# Fitting a minibinder to a bacterial YicC family protein

The starting design is a 63-residue minibinder with two helices, resting against a mostly helical surface of its target, a bacterial YicC family protein. Every structure and binding effect described here is computed by a prediction model, not measured.

Target sequence: MNTLYSMTGFASGSQETPDGTLLMELRSVNHRYLELQFRLPDVLRPCEPRLRELLSQSLKRGKVDCRLEWLPHPSKSESLSPDTHTLEQLRVAAALIRKDFPDARPLSVADILNWPGVLPHSLERAPADEWVESLTRTTLHSLSATRSREGQKLGKFLLDHAQAMSARIQPLRERMPALVCAYQEKLTQRLRESLASVDEDRLLQEVAQWSAKIDIAEELSRLDMHLEEVIRVVQAGGQSGKRLDFLMQELHREANTLGSKALHSELSLVSLDLKLHIEQMREQVQNLE

Starting design: MRDRYRRRQRLFRLFREFLRALARMLREIRRARRRGNKDEARRIFREILRFIRYYPRKFRKFF

Binder residues run from 1 to 63, and every residue numbered above that belongs to the target. The binder's first helix lays Phe12, Phe15, Phe18, Leu19 and Leu26 along the target, while Arg16, Arg30 and Arg33 pair with acidic side chains. The second helix adds Phe45, Leu49 and Ile52 around target Leu191 and Leu195. Each mutant is made from, and compared with, the best design so far, called the working design.

## Mutant 1

How would you describe the impact of Arg8→Tyr, Phe15→Asn and Arg16→Gln on binding? Strongly negative, the model predicts.

In the working design, Arg8 lies against the like-charged target Arg173, Phe15 nestles among Val180, Tyr183, Trp210 and Ile214, and Arg16 forms salt bridges with Asp215 and Glu218. The mutant has no reliable pose to inspect. Removing both a large hydrophobic ring and a paired charge plausibly outweighs any relief from repulsion.

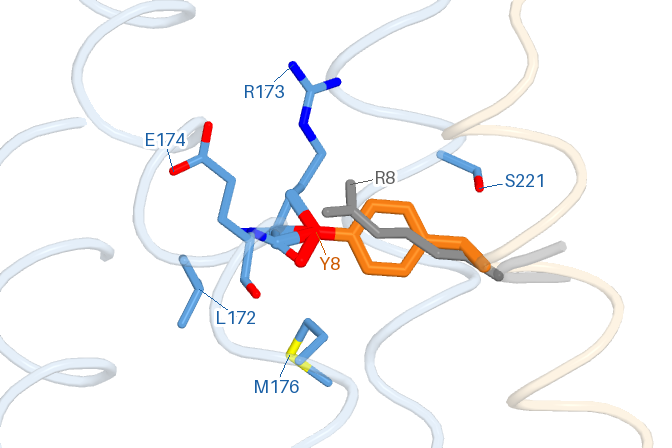
Arg8→Tyr near target Arg173, Met176 and Ser221, with the old side chain gray, the new one orange and target residues blue. Here and below, any dashes link polar atoms that lie close in one sampled model; the description keeps to bonds found in a majority of the models.

## Mutant 2

Would a switch to Phe12→Ile, Leu19→Arg and Ile52→Ser improve the working design? No, it is a large predicted setback.

Phe12 ordinarily covers target Met176, Ile214, Ala217 and Glu218, Leu19 meets Val207 and Trp210, and Ile52 meets Thr188 and Leu191. The model cannot place this mutant with confidence. Losing a ring while putting charged or polar groups against greasy surfaces probably undermines both helices.

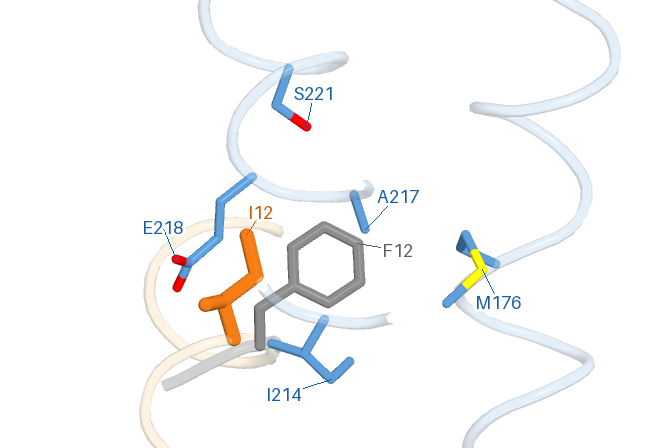
Phe12→Ile, with the mutant laid onto the earlier pose beside target Met176, Ile214, Ala217 and Glu218.

## Mutant 3

Could Phe15→Val, Leu19→Tyr and Arg33→His give the binder a tighter hold? No, the modelled hold is far looser.

No dependable pose emerges. Valine may be too short to fill Phe15's place, and tyrosine may fit poorly beside target Trp210. Histidine is unlikely to reproduce Arg33's salt bridge with Glu200 or its hydrogen bonds to the backbone of Ala196 and Val198.

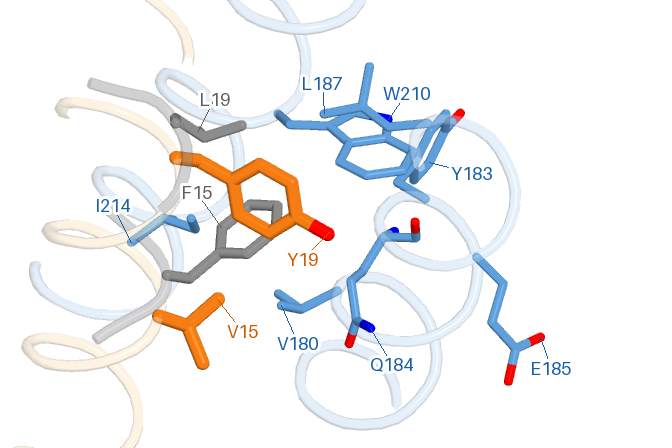
Leu19→Tyr and Phe15→Val with target Val180, Tyr183, Trp210 and Ile214.

## Mutant 4

What is the expected affinity change for Tyr5→His, Arg33→Lys and Phe63→Leu? None to speak of.

Position 5 trades packing on target Ser221 and Met225 for hydrogen bonds to Arg173, Asp224 and Glu228. Lys33 gives up arginine's backbone hydrogen bonds but keeps the Glu200 salt bridge, and Leu63 touches Cys181 as phenylalanine did. Gains and losses appear to balance, and the working design stays.

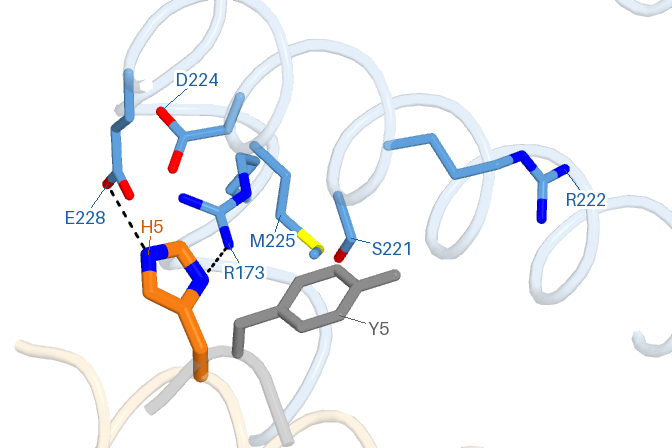
Tyr5→His among target Arg173, Ser221, Asp224, Met225 and Glu228.

## Mutant 5

Do Arg8→Gln, Phe12→Asn and Phe45→Ile damage the interface? Yes, predicted binding suffers.

Gln8 removes the repulsion with target Arg173 but only grazes Pro177 and Ser221. Asn12 retains Ile214 and Glu218 while losing Met176 and Ala217, and Ile45 keeps Leu195 but loses Ser194 and Val198. Thinner hydrophobic coverage is the likely cost, though no single substitution can be blamed.

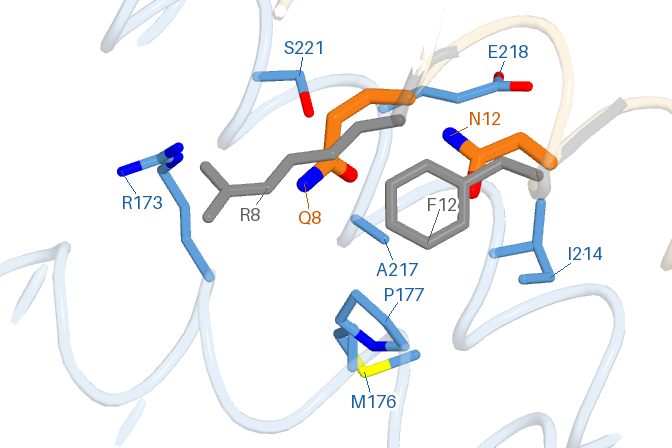
Phe12→Asn and Arg8→Gln near target Arg173, Met176, Ile214 and Glu218.

## Mutant 6

How do Leu26→Gln, Ile48→Val and Arg53→Gln affect binding? Very negatively, according to the prediction.

The mutant's placement is uncertain. In the working design, Leu26 rests on target Glu200, Leu203 and Leu204, whereas Ile48 and Arg53 merely brush Leu191 and Arg192, respectively. That makes a polar amide against the target's leucines the leading suspect, although the other substitutions could affect the binder's own fold.

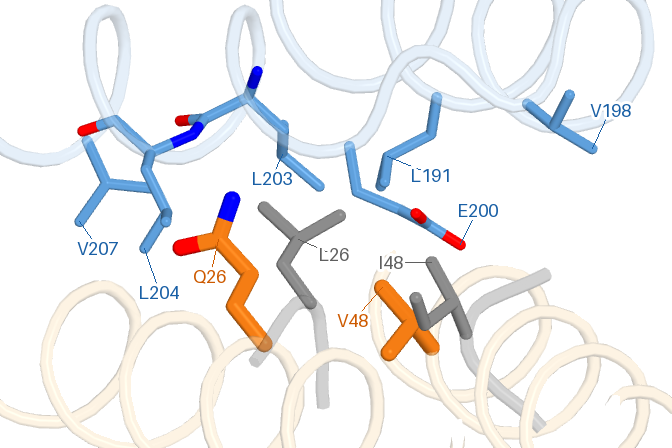
Leu26→Gln and Ile48→Val with target Leu191, Glu200, Leu203 and Leu204.

## Mutant 7

Would adopting Leu11→Phe, Arg30→Gly and Arg33→Lys improve the design? No, it is predicted to be a lateral move.

Phe11 extends leucine's contact with target Pro177 to include Val180. Gly30 forfeits the salt bridge to Asp201, while Lys33 still pairs with Glu200 and hydrogen-bonds to the Val198 backbone. The Asp201 bridge seems dispensable in this company. Nothing is carried forward.

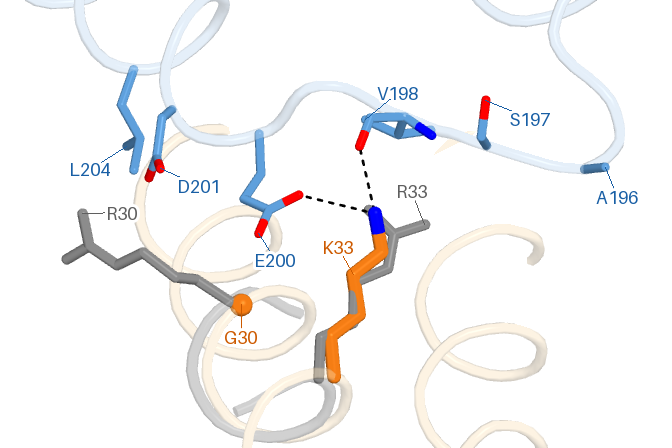
Arg33→Lys and Arg30→Gly near target Val198, Glu200 and Asp201.

## Mutant 8

Could Leu19→Tyr, Ile52→Asp and Phe63→Val tighten the grip? No, the computed grip is much weaker.

Tyr19 gains a hydrogen bond to target Ser211 but leaves Trp210. Asp52 gains a salt bridge with Arg192 but leaves Leu191, and Val63 no longer holds Cys181. Polar groups must shed water to make such bonds, so the new pairings probably fail to repay the lost hydrophobic packing.

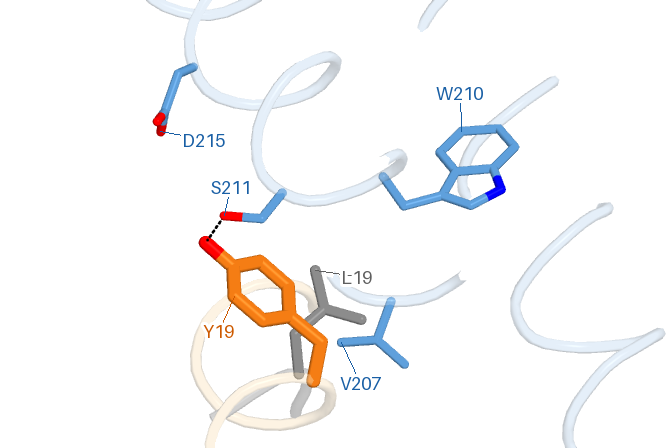
Leu19→Tyr beside target Val207, Trp210 and Ser211.

## Mutant 9

What affinity change is expected from Arg16→Lys, Arg30→Ala and Phe45→Val? Essentially none.

Lys16 preserves the salt bridges with target Asp215 and Glu218 and also leans on Ile214. Ala30 still touches Glu200 but cannot pair with Asp201, and Val45 retains only Leu195. Keeping the charge at 16 while trimming elsewhere seems tolerable, but the working design is unchanged.

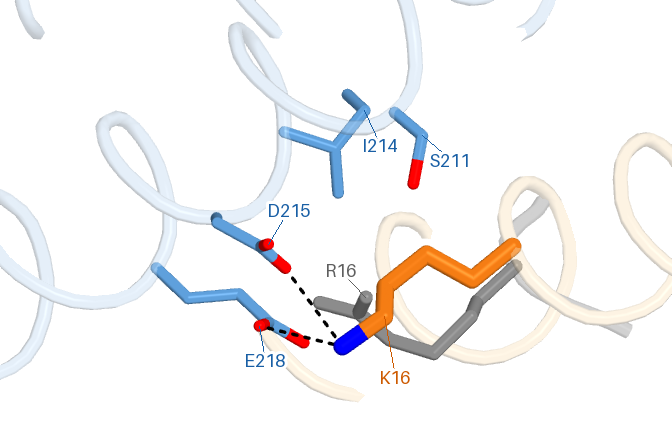
Arg16→Lys with target Ile214, Asp215 and Glu218.

## Mutant 10

Do Phe12→Tyr, Arg33→Lys and Phe63→Leu harm the interface? No, they are predicted to benefit binding.

Tyr12 keeps the ring's contacts with target Met176, Ile214, Ala217 and Glu218, and adds Val180. Lys33 holds Glu200 and the Val198 backbone, Leu63 stays on Cys181, and binder Leu22 now packs against Leu191. The substitutions at 33 and 63 brought no gain in mutant 4, which hints at Tyr12, but His5 clouds that comparison. All three enter the working design.

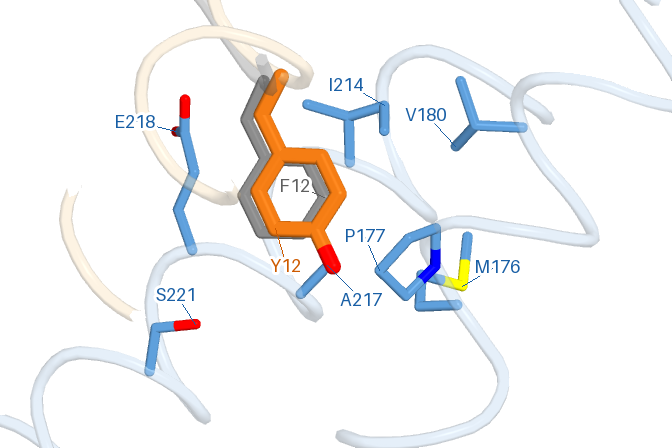
Phe12→Tyr among target Met176, Val180, Ile214, Ala217 and Glu218.

## Mutant 11

What is the impact of Arg8→Glu, Phe18→Trp and Phe51→Asn on binding? Negligible, the model suggests.

Glu8 turns the repulsion with target Arg173 into a salt bridge, and Trp18 adds Tyr183 to its contacts with Gln184 and Leu187. Position 51 has no lasting target contact either way. However, binder Arg4 now approaches Arg173, and Leu22 slips off Leu187 and Leu191, perhaps cancelling the gains. The working design stands.

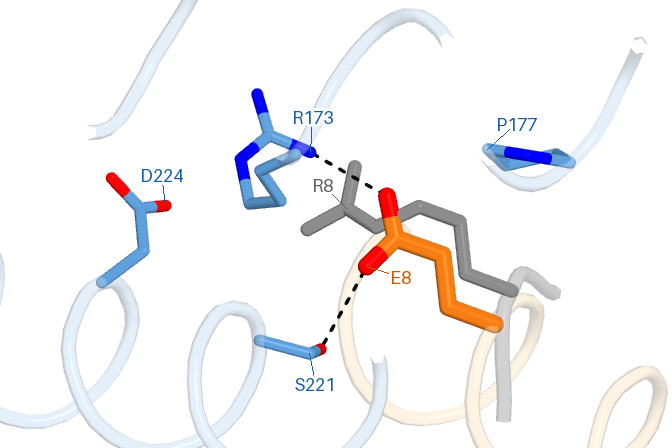
Arg8→Glu near target Arg173, Pro177 and Ser221.

## Mutant 12

Would exchanging the working design for one with Leu26→Trp, Arg30→Ile and Phe45→Ile be an improvement? No, the two are predicted to bind about equally.

Trp26 keeps leucine's partners, reaches target Leu195 and Val198, and hydrogen-bonds to the Glu200 backbone. Ile30 drops the Asp201 bridge, Ile45 moves from Ser194, Ala196 and Val198 to Leu195, and Lys33 loses its bond to Val198. The bigger ring may simply cover ground that its neighbors vacate. These substitutions are set aside.

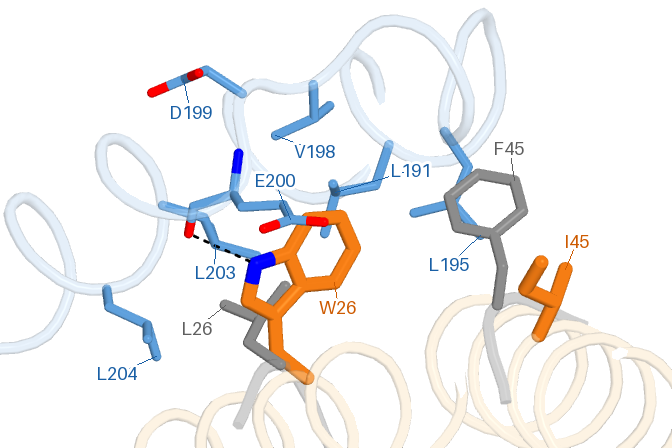
Leu26→Trp and Phe45→Ile around target Leu195, Val198, Glu200 and Leu203.

## Mutant 13

Could Leu11→Met, Arg16→His and Leu19→Asn strengthen the hold? No, the predicted hold is looser.

In the working design, Leu11 now spans target Pro177, Val180 and Cys181, but methionine keeps only Pro177. His16 replaces the salt bridges to Asp215 and Glu218 with hydrogen bonds. Asn19 bonds to Ser211 and leaves Trp210, as Tyr19 did. Less packing and weaker charge pairing could both contribute.

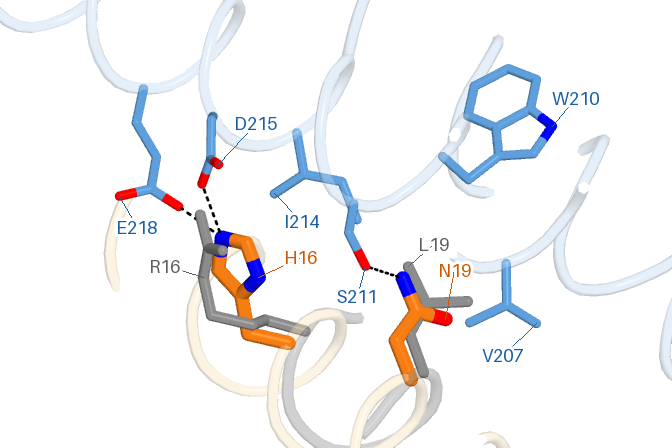
Arg16→His and Leu19→Asn near target Trp210, Ser211, Asp215 and Glu218.

## Mutant 14

What should happen to affinity with Leu11→Phe, Arg16→Lys and Arg30→Ala? An increase is predicted.

Phe11 covers the same target residues as leucine, Pro177, Val180 and Cys181, with a broader surface. Lys16 keeps its salt bridges and adds packing on Ile214, while Ala30 gives up Asp201. Binder Arg8 and Gln9 gain hydrogen bonds to the backbones of Arg173 and Glu218, respectively, though Tyr12 loses Val180 and Phe15 loses Trp210.

Each substitution appeared earlier in a neutral mutant, so the benefit may depend on the combination or the updated background, and the contacts do not fully explain it. All three join the working design.

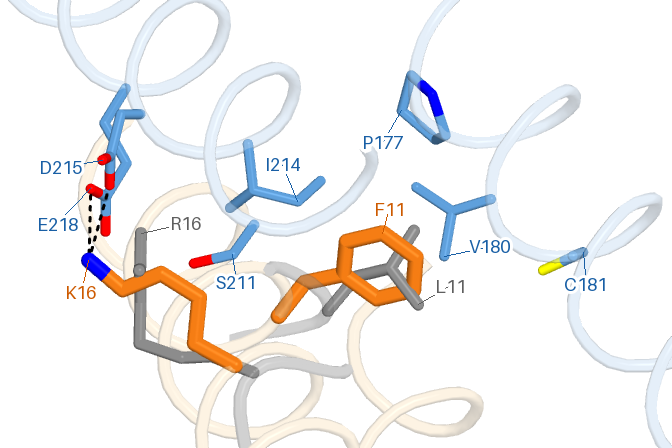
Arg16→Lys and Leu11→Phe with target Pro177, Val180, Cys181, Ile214, Asp215 and Glu218.

## Mutant 15

Do Arg2→Ser, Phe18→Trp and Arg60→Glu damage the interface? Yes, modelled binding suffers greatly.

Ser2 loses arginine's salt bridge with target Glu229, along with its unfavorable closeness to Arg243. Glu60 still touches Cys181 but loses the hydrogen bonds to that residue's backbone and to Gln184, plus the salt bridge with Glu185. Trp18 keeps Gln184 and Leu187 and was tolerated in mutant 11. Suspicion therefore falls on the lost arginines, especially the charge reversal near Glu185. The working design is retained.

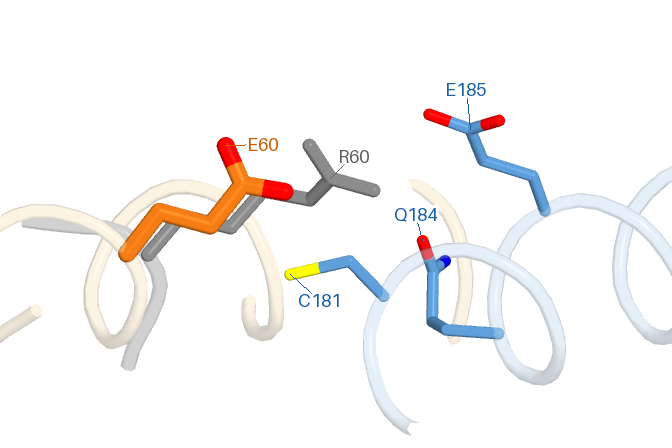
Arg60→Glu beside target Cys181, Gln184 and Glu185.

## The resulting design

Mutant 14 is the best overall, with a confidently modelled interface and better predicted binding than the start. It carries Leu11→Phe, Phe12→Tyr, Arg16→Lys, Arg30→Ala, Arg33→Lys and Phe63→Leu.

Final sequence: MRDRYRRRQRFYRLFKEFLRALARMLREIARAKRRGNKDEARRIFREILRFIRYYPRKFRKFL

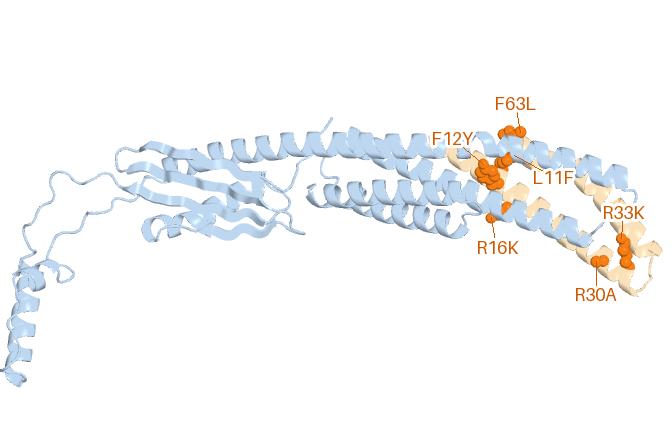
The whole final complex, with the target pale blue, the binder pale orange and side chains that differ from the start as orange spheres.

## What this target wants

Because the substitutions came in groups, preferences at single positions are inferences. The predictions favor a hydrophobic stripe along the binder's first helix: aromatic rings at 11, 12, 15 and 18 against the target surface spanning Pro177, Val180, Leu187 and Ile214, leucine at 19 against Val207 and Trp210, and leucine or tryptophan at 26 against Leu203 and Leu204. On the second helix, they favor isoleucine at 52 against Leu191.

Around this stripe, the predictions favor positive side chains at 16 for target Asp215 and Glu218, at 33 for Glu200, and at 60 for Glu185. Positions 30 and 45 tolerate smaller residues. The changes to avoid are shrinking the rings at 12 and 15, putting polar groups at 19, 26 or 52, and reversing the charge at 60. A new hydrogen bond or salt bridge is unlikely to help if it costs hydrophobic packing.